Changing a nanobody against glutamate formimidoyltransferase

A phenylalanine sits in a loop of the target, glutamate formimidoyltransferase, near a helix bearing a lysine and an arginine and a set of strands that mix nonpolar and polar side chains. The binder is a nanobody of 122 residues, with three variable loops, CDR1, CDR2 and CDR3. Every structure and every effect on binding described here is computed, and none is measured.

Target sequence: MPLVAYNVNLSTNNLQIATDIAKKVRYISGGFRFVKALGIELEDRGIVQVSMNLTDYSKTSIYRVFETIKMEAERYGVQVVGSEIVGLVPLKAIVDTADYYLRLENFSIDQVLETRI

Starting nanobody: QVQLVESGGGLVQAGGSLRLSCAASGSTSSINFVGWYRQAPGKQRELVAVIDDDGGTDYADSVEGRSTISSDNAKNTVYLQLSSLKPEDTAVYYCNAIILIPLGGLQELHYWGQGTQVTVSS

Predicted complex (target, then binder):
């Protein structure tokens, strides 16, 4: 299963907030199966980040982790200011995210033009 | 750099108990996870239990209810308490430590001990 490296940037410089949120989403501390997470500082931007590895995106989707982080940040009055996928990502992981947010009905990845080559 | 030394293995009768120890030295404050794995002859190495740096734990189905993983940070030691041992638990038990390094994405550094033999007689 390809690993998906996914980071979420927060509107605070308080590392403890990112660390607490990382503990809410990582598997071993009661969060999502197939997620490892760590809070880090982005010193060049004066903010903090939840840095994650999703080891099975088919079982723990990017959008579920994103929405959980957003929800947890709201408790601290903190906004998600951006996110990033580091390196390559499987098409299915992105398609599943689009499917979710567009609320598509009866959608299949076979409808993505590039899968019919 | 991290070094791991396992101890506490041995021969035990079915139904008995053992406590395995994994003593860590070196850059131990950087360790994010410690896991116990086991490998029986002719089988693949499998996860038994894992503990994170915040005390979160998880167990393989095969040992759930019969094992407890715990840590003593003052001694830099992680313990695996095994009880109600069965002959199927016979294996070499390995300690694994993982350090996560944020280099854009998270990189995993893995350290392994040399293993300790557990033999459960019927």
């Amino acid at each position: 299963m390809p690993l998906v490296a996914y980071n979420v940037n927060l509107s605070t410089n308080n590392l403890q907030i990112a660390t607490d949120i990382a503990k809410k989403v990582r598997y071993i501390s009661g969060g999502f199966r197939f997620v490892k997470a760590l809070g880090i500082e982005l010193e060049d931007r004066g903010i903090v980040q939840v840095s994650m590895n999703l080891t099975d995106y088919s079982k723990t989707s990017i959008y579920r982790v994103f929405e959980t982080i957003k929800m947890e940040a709201e408790r601290y009055g903190v906004q998600v200011v951006g996110s990033e996928i580091v390196g390559l990502v499987p098409l299915k992981a992105i398609v599943d995210t689009a499917d979710y947010y567009l609320r598509l009905e009866n959608f299949s990845i076979d409808q993505v033009l590039e899968t019919r080559i | 750099q991290v070094q791991l030394v396992e101890s506490g293995g041995g021969l035990v009768q079915a139904g008995g108990s053992l406590r395995l120890s994994c003593a860590a030295s070196g850059s131990t404050s950087s360790i994010n996870f410690v896991g116990w794995y086991r490998q029986a002859p002719g089988k693949q190495r499998e996860l038994v239990a894992v503990i994170d740096d915040d005390g979160g734990t998880d167990y393989a189905d095969s040992v759930e209810g019969r094992s407890t993983i715990s840590s003593d940070n003052a001694k830099n030691t992680v313990y695996l308490q095994l009880s109600s041992l069965k002959p199927e638990d016979t294996a070499v038990y390995y300690c694994n430590a993982i350090i996560l390094i944020p280099l854009g994405g998270l990189q995993e550094l893995h350290y392994w001990g040399q293993g300790t033999q557990v033999t459960v007689s019927s």

Residues are numbered sequentially along each chain, not by an antibody scheme. All changes are made in the binder, each time to the best design so far. At first that is the starting nanobody, which cannot be placed on the target with confidence.

Step 1. Is the Val50→Leu variant predicted to bind more or less avidly than the starting design? Result: About equally avidly. Leucine adds one carbon to this CDR2 side chain and keeps it nonpolar. Neither version settles into a reliable pose, so there are no contacts to compare, and Val50 stays.

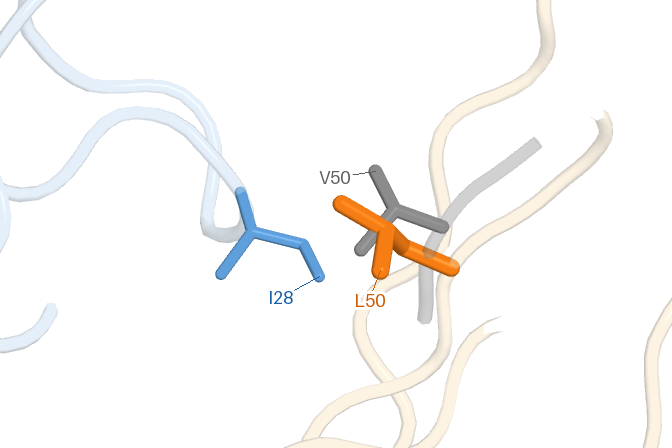
Val50→Leu near the target's Ile28, with the old side chain in gray, the new one in orange and target residues in blue. Only one of the repeated predictions is pictured each time, with dashes for its possible hydrogen bonds; the text follows the consensus of the predictions, so the two can differ.

Step 2. Is the Asp53→Tyr variant predicted to be a poorer binder than the best design so far? Result: No, a roughly equivalent one. A small acid in CDR2 gives way to a large, uncharged aromatic ring, yet the binder's placement remains uncertain. The change is dropped.

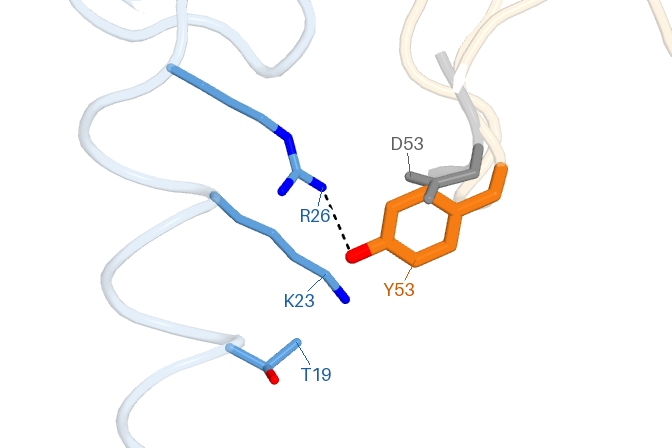
Asp53→Tyr with the target's Thr19, Lys23 and Arg26.

Step 3. How does Thr57→Gln alter the modelled interaction with the target? Result: It leaves it essentially unaltered. Both side chains are polar and neutral, though glutamine is longer and more flexible. The extra reach in CDR2 brings no dependable pose, and Thr57 is kept.

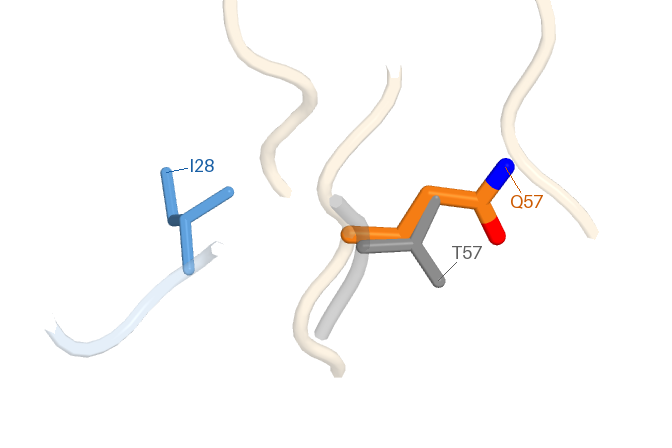
Thr57→Gln beside the target's Ile28.

Step 4. Gain, loss or no change in predicted binding from Asp53→Glu + Leu106→Lys? Result: Loss. The first change lengthens a CDR2 acid, and the second puts a positive charge in place of a nonpolar CDR3 side chain. With two changes and no trustworthy pose, this step alone cannot assign the blame. Neither is kept.

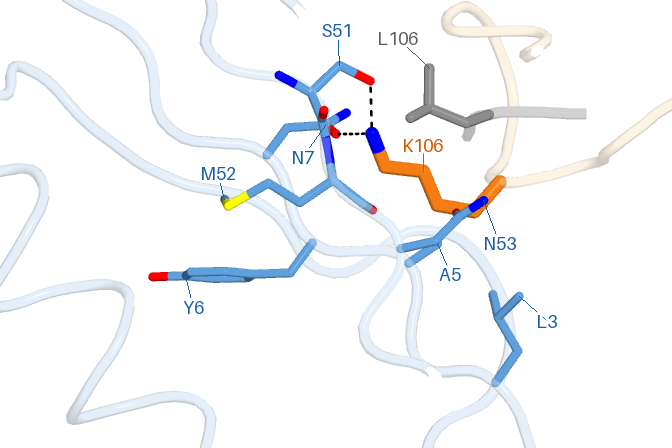
Leu106→Lys, from the double variant, with target residues including Asn7, Ser51, Met52 and Asn53.

Step 5. Is Leu106→Lys by itself a predicted upgrade? Result: No, a downgrade. The pose is still unresolved, but the lysine is enough to cause a loss without any change at binder position 53. One inference is that Leu106 offers a nonpolar surface that a charged side chain replaces poorly. The leucine stays.

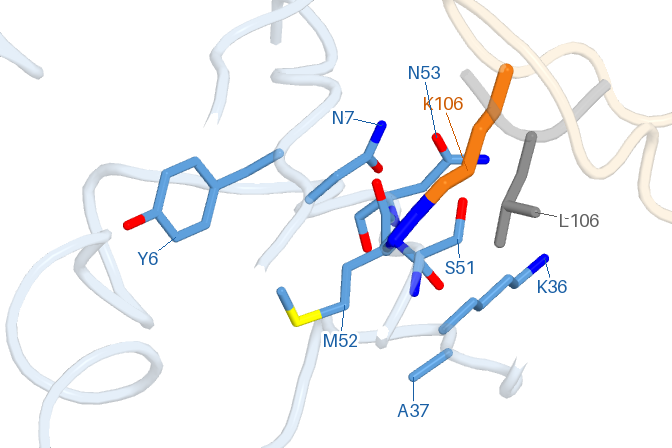
Leu106→Lys alone, with target residues including Lys36, Ala37, Met52 and Asn53.

Step 6. Would you expect the Asp53→Phe + Leu106→Thr variant to bind more or less avidly than the best design so far? Result: Less avidly, by prediction. CDR2 trades a charge for an aromatic ring, while CDR3 trades leucine for a shorter, more polar residue. No reliable contacts are available to separate the two effects, and both changes are discarded.

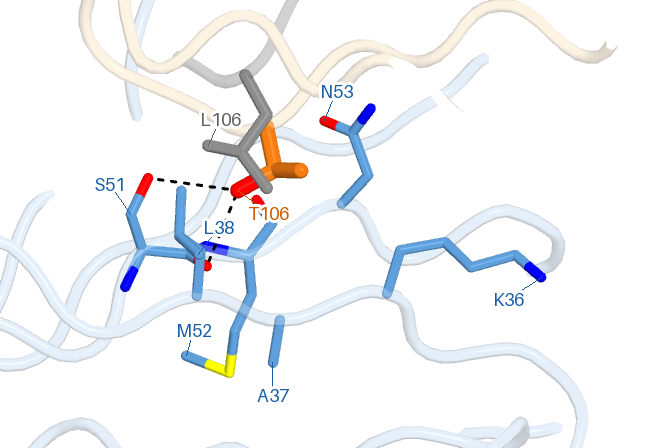
Leu106→Thr, from the double variant, with target residues including Ala37, Leu38, Ser51 and Met52.

Step 7. Is the Thr57→Ser + Leu100→Pro variant a poorer binder in the prediction? Result: Yes, a poorer binder. Serine removes a methyl group from CDR2. Proline removes a projecting nonpolar side chain from CDR3 and restricts the backbone there. Either could matter, and the uncertain pose does not say which. The starting design stands.

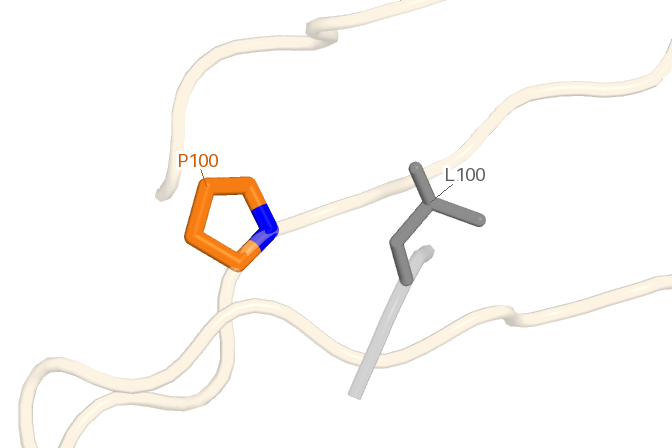
Leu100→Pro, with the old binder laid onto the new pose and no target residue close enough to draw.

Step 8. How does Leu106→Gln alter the computed interaction? Result: The interaction is diminished. Glutamine is near leucine in size and carries no charge, but it ends in a polar amide. Although no firm pose emerges, this suggests that the trouble at this CDR3 position goes beyond charge and lies in losing hydrophobic character. The change is not kept.

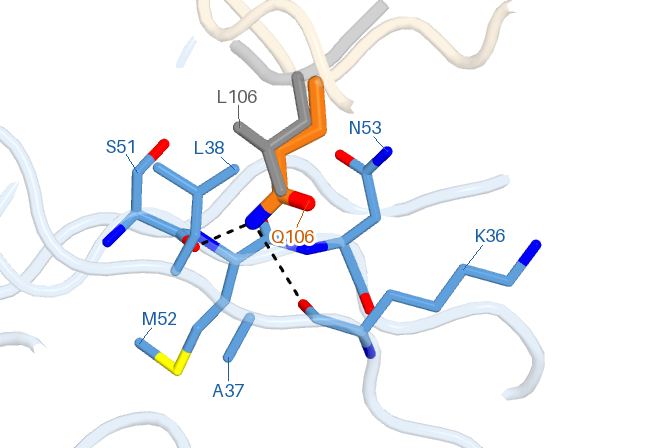
Leu106→Gln with target residues including Ala37, Leu38, Met52 and Asn53.

Step 9. Gain, loss or no change in predicted binding from Leu106→Thr alone? Result: Loss. Threonine is branched, like leucine, but it is shorter and bears a hydroxyl group. It lowers the prediction without the phenylalanine that accompanied it in step 6. The binder again has no settled placement, and Leu106 is retained.

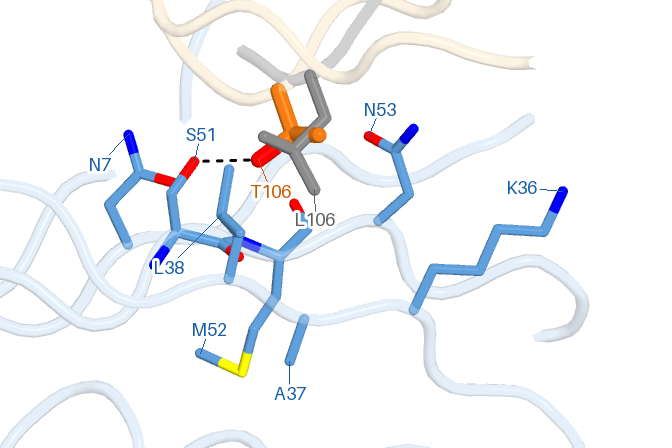
Leu106→Thr alone, with target residues including Asn7, Leu38, Ser51 and Met52.

Step 10. Is Asp52→Trp + Leu100→Glu a predicted upgrade? Result: No, a downgrade. CDR2 exchanges an acid for the bulkiest aromatic residue, and CDR3 exchanges a leucine for an acid. Both variants that replace the binder's Leu100 have fared worse, but each carries a second change and lacks a credible pose, so the leucine's role is not isolated. Both changes are dropped.

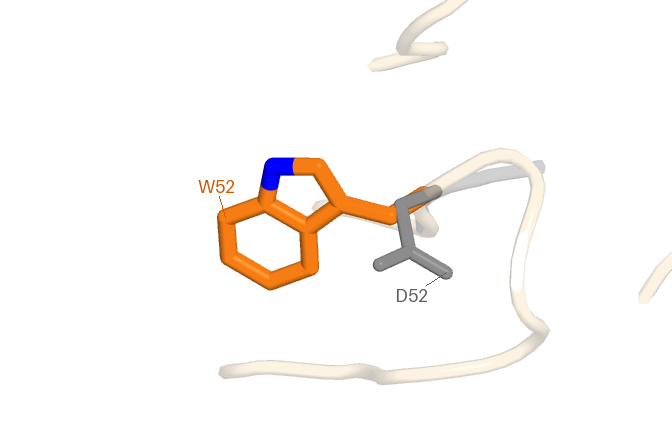
Asp52→Trp, with the old binder laid onto the new pose and no target residue near enough to show.

Step 11. Is the Leu106→Arg variant predicted to bind more or less avidly than the best design so far? Result: Less avidly. Arginine is long and offers several hydrogen bond donors, yet it joins lysine, glutamine and threonine in falling short of leucine. Without a dependable pose the reason remains an inference, but all four are more polar than the residue they replace. The starting design is still the best so far.

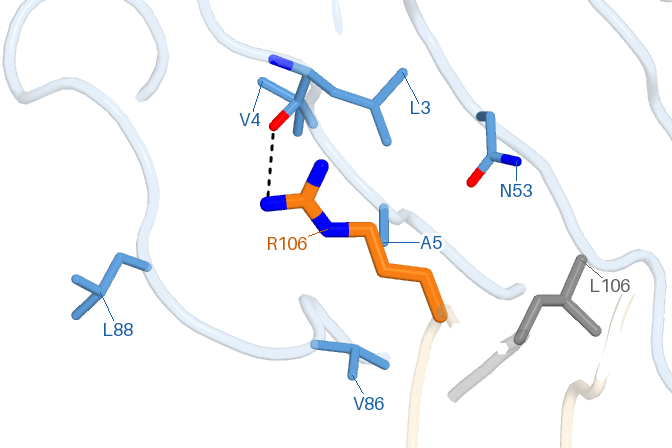
Leu106→Arg, with the old binder laid onto the new pose, among target residues including Leu3, Asn53, Val86 and Leu88.

Step 12. Is the Gly56→Lys variant predicted to be a poorer binder? Result: No, a far better one. The binder now takes a defined position, in which the new CDR2 lysine rests against the target's Tyr27. Glycine has no side chain to offer, whereas lysine's long carbon chain can lie along an aromatic ring with its charge left in water. Replacing glycine may also steady the loop, so this contact need not explain the whole gain. Lys56 is carried forward.

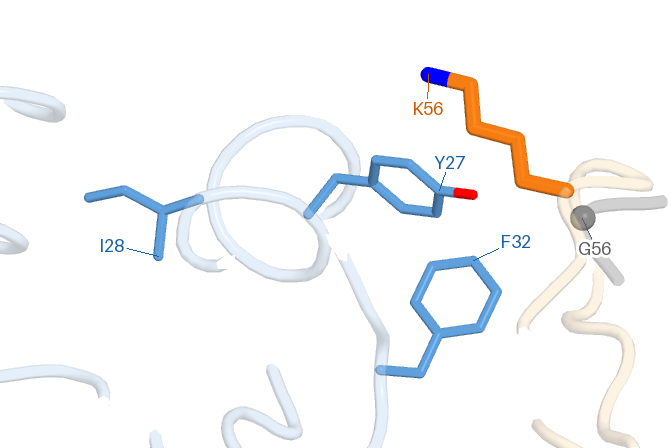
Gly56→Lys with the target's Tyr27, Ile28 and Phe32.

Step 13. How does Asp58→Glu + Leu103→Arg alter the modelled interaction? Result: The interaction is enhanced. In CDR2, Asp58 lies against the target's Gly31 and Phe32, hydrogen bonds to the backbone of that phenylalanine and forms a salt bridge with the target's Arg33. The longer Glu58 keeps the packing and the hydrogen bond but loses the bridge. Position 103 in CDR3 makes no lasting contact as either leucine or arginine. Elsewhere, the binder's Ile98 comes to rest on the target's Phe32 and the binder's Asp52 leaves it. More nonpolar cover for that ring might help, but neither change can be credited alone. Both are carried forward.

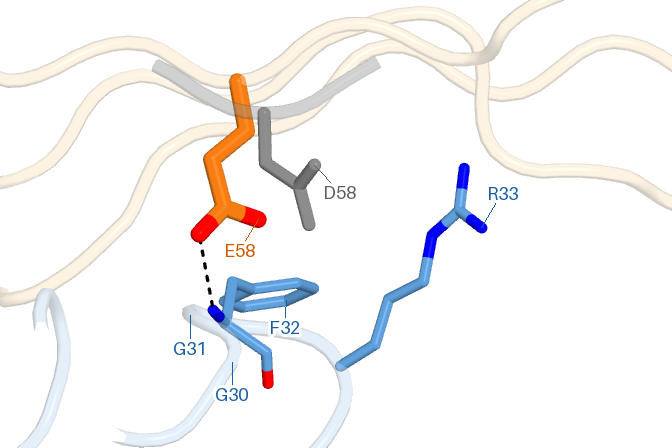
Asp58→Glu with the target's Gly30, Gly31, Phe32 and Arg33.

Step 14. Gain, loss or no change in predicted binding from Ile98→Leu? Result: Gain. Isoleucine at this CDR3 position touches the target's Phe32, while leucine reaches both Phe32 and Lys36. The two are the same size, but leucine branches farther from the backbone, which may fit better between the ring and the lysine's carbon chain. Some contacts go: the binder's Phe33 leaves the target's Lys36, and salt bridges are lost from the binder's Asp53 to the target's Arg26 and from the binder's Glu108 to the target's Lys36. Those particular pairings appear dispensable. Leu98 is carried forward.

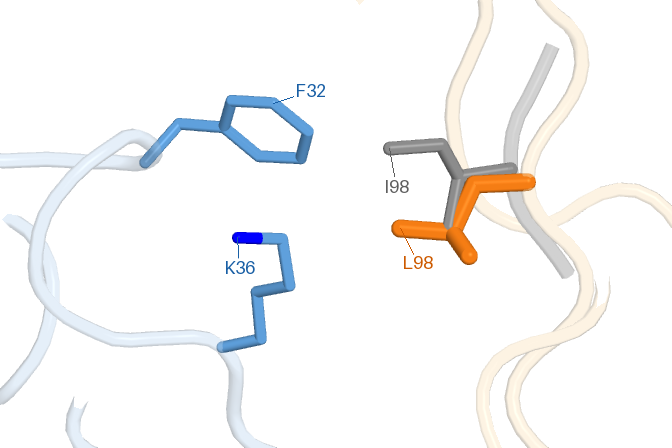
Ile98→Leu with the target's Phe32 and Lys36.

Step 15. Is Phe33→Gln a predicted upgrade? Result: No, a large downgrade. The binder's Phe33, in CDR1, lies against the target's Arg26 and Phe32, partners well suited to an aromatic ring. Glutamine touches the target's Ile28 instead, and CDR2 shifts too. The binder's Val50 moves from the target's Phe32 to Ile28, and the binder's Asp52 meets the target's Ile28 and hydrogen bonds to its Ser29. The binder's Glu58 loses both its contact with the target's Gly31 and its hydrogen bond to the Phe32 backbone. The ring seems to hold this part of the interface in register, and it stays.

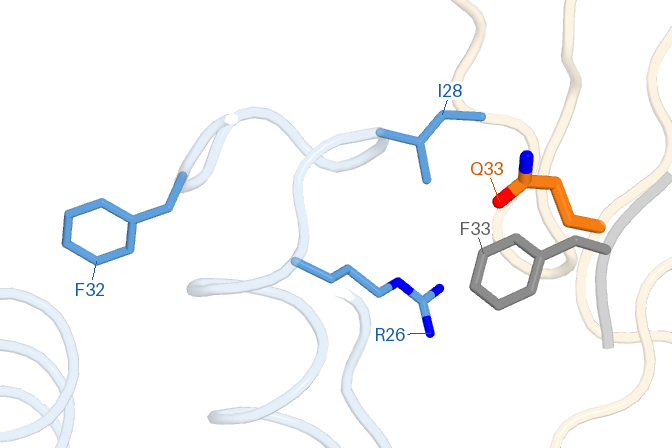
Phe33→Gln with the target's Arg26, Ile28 and Phe32.

Step 16. Is the Asn32→Asp + Gly105→Glu variant predicted to bind more or less avidly than the best design so far? Result: Far less avidly. Beforehand, the binder's Asn32 in CDR1 only grazes the target's Leu38, and its Gly105 in CDR3 brushes the target's Ser51 and Val86. Afterwards no reliable pose remains. Both changes bring negative charge near uncharged, partly nonpolar surface, and glutamate may also crowd a spot that suits glycine. The two effects cannot be separated, and neither change is kept.

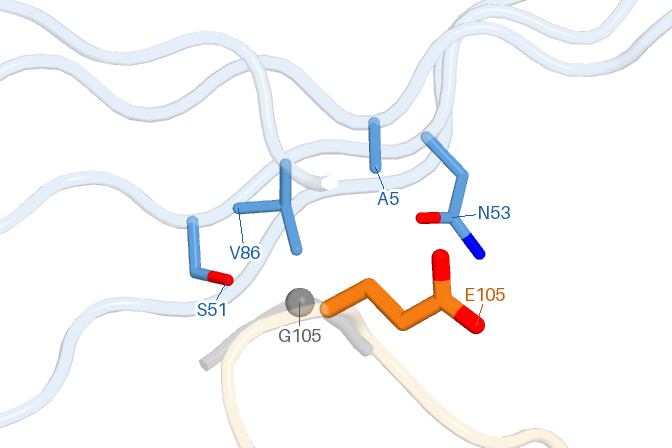
Gly105→Glu with the target's Ala5, Ser51, Asn53 and Val86.

The best design overall is the one from step 14, carrying Gly56→Lys + Asp58→Glu + Ile98→Leu + Leu103→Arg. It is predicted to bind far better than the start, with moderate confidence in its interface.

Final nanobody: QVQLVESGGGLVQAGGSLRLSCAASGSTSSINFVGWYRQAPGKQRELVAVIDDDGKTEYADSVEGRSTISSDNAKNTVYLQLSSLKPEDTAVYYCNALILIPRGGLQELHYWGQGTQVTVSS

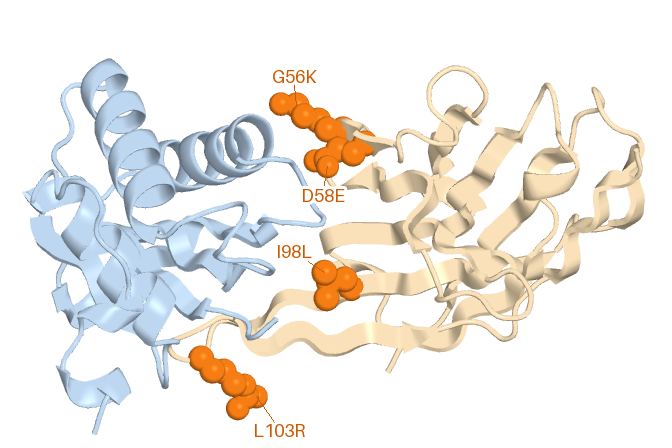
The whole final complex, with the target in pale blue, the binder in pale orange and the side chains that differ from the start as orange spheres.

The predictions favor a binder that surrounds the target's Phe32 with nonpolar side chains: an aromatic ring at binder position 33, valine at 50 and leucine rather than isoleucine at 98. The binder's Glu58 adds packing and a hydrogen bond to that phenylalanine's backbone. Acids in CDR2 complement the target's basic helix in the final model, where Asp52 and Glu58 pair with the target's Arg26, and Asp54 with its Lys23. Lysine is strongly favored over glycine at binder position 56, although its contact with the target's Tyr27 is not among the final ones.

Along the target's strands, the predictions favor a largely nonpolar CDR3. The binder's Leu100 lies on the target's Leu38, its Pro102 on Ile40, and its Leu106 on Ala37, Leu38, Ser51 and Met52, which fits that leucine's resistance to replacement. Hydrogen bonds run from the backbone of the binder's Gly104 to the target's Asn7, and from the binder's Leu106 backbone and Glu108 to the target's Asn53. What the predictions disfavor is a polar or charged residue at binder position 106, glutamine in place of the ring at 33, and acids introduced together at 32 and 105.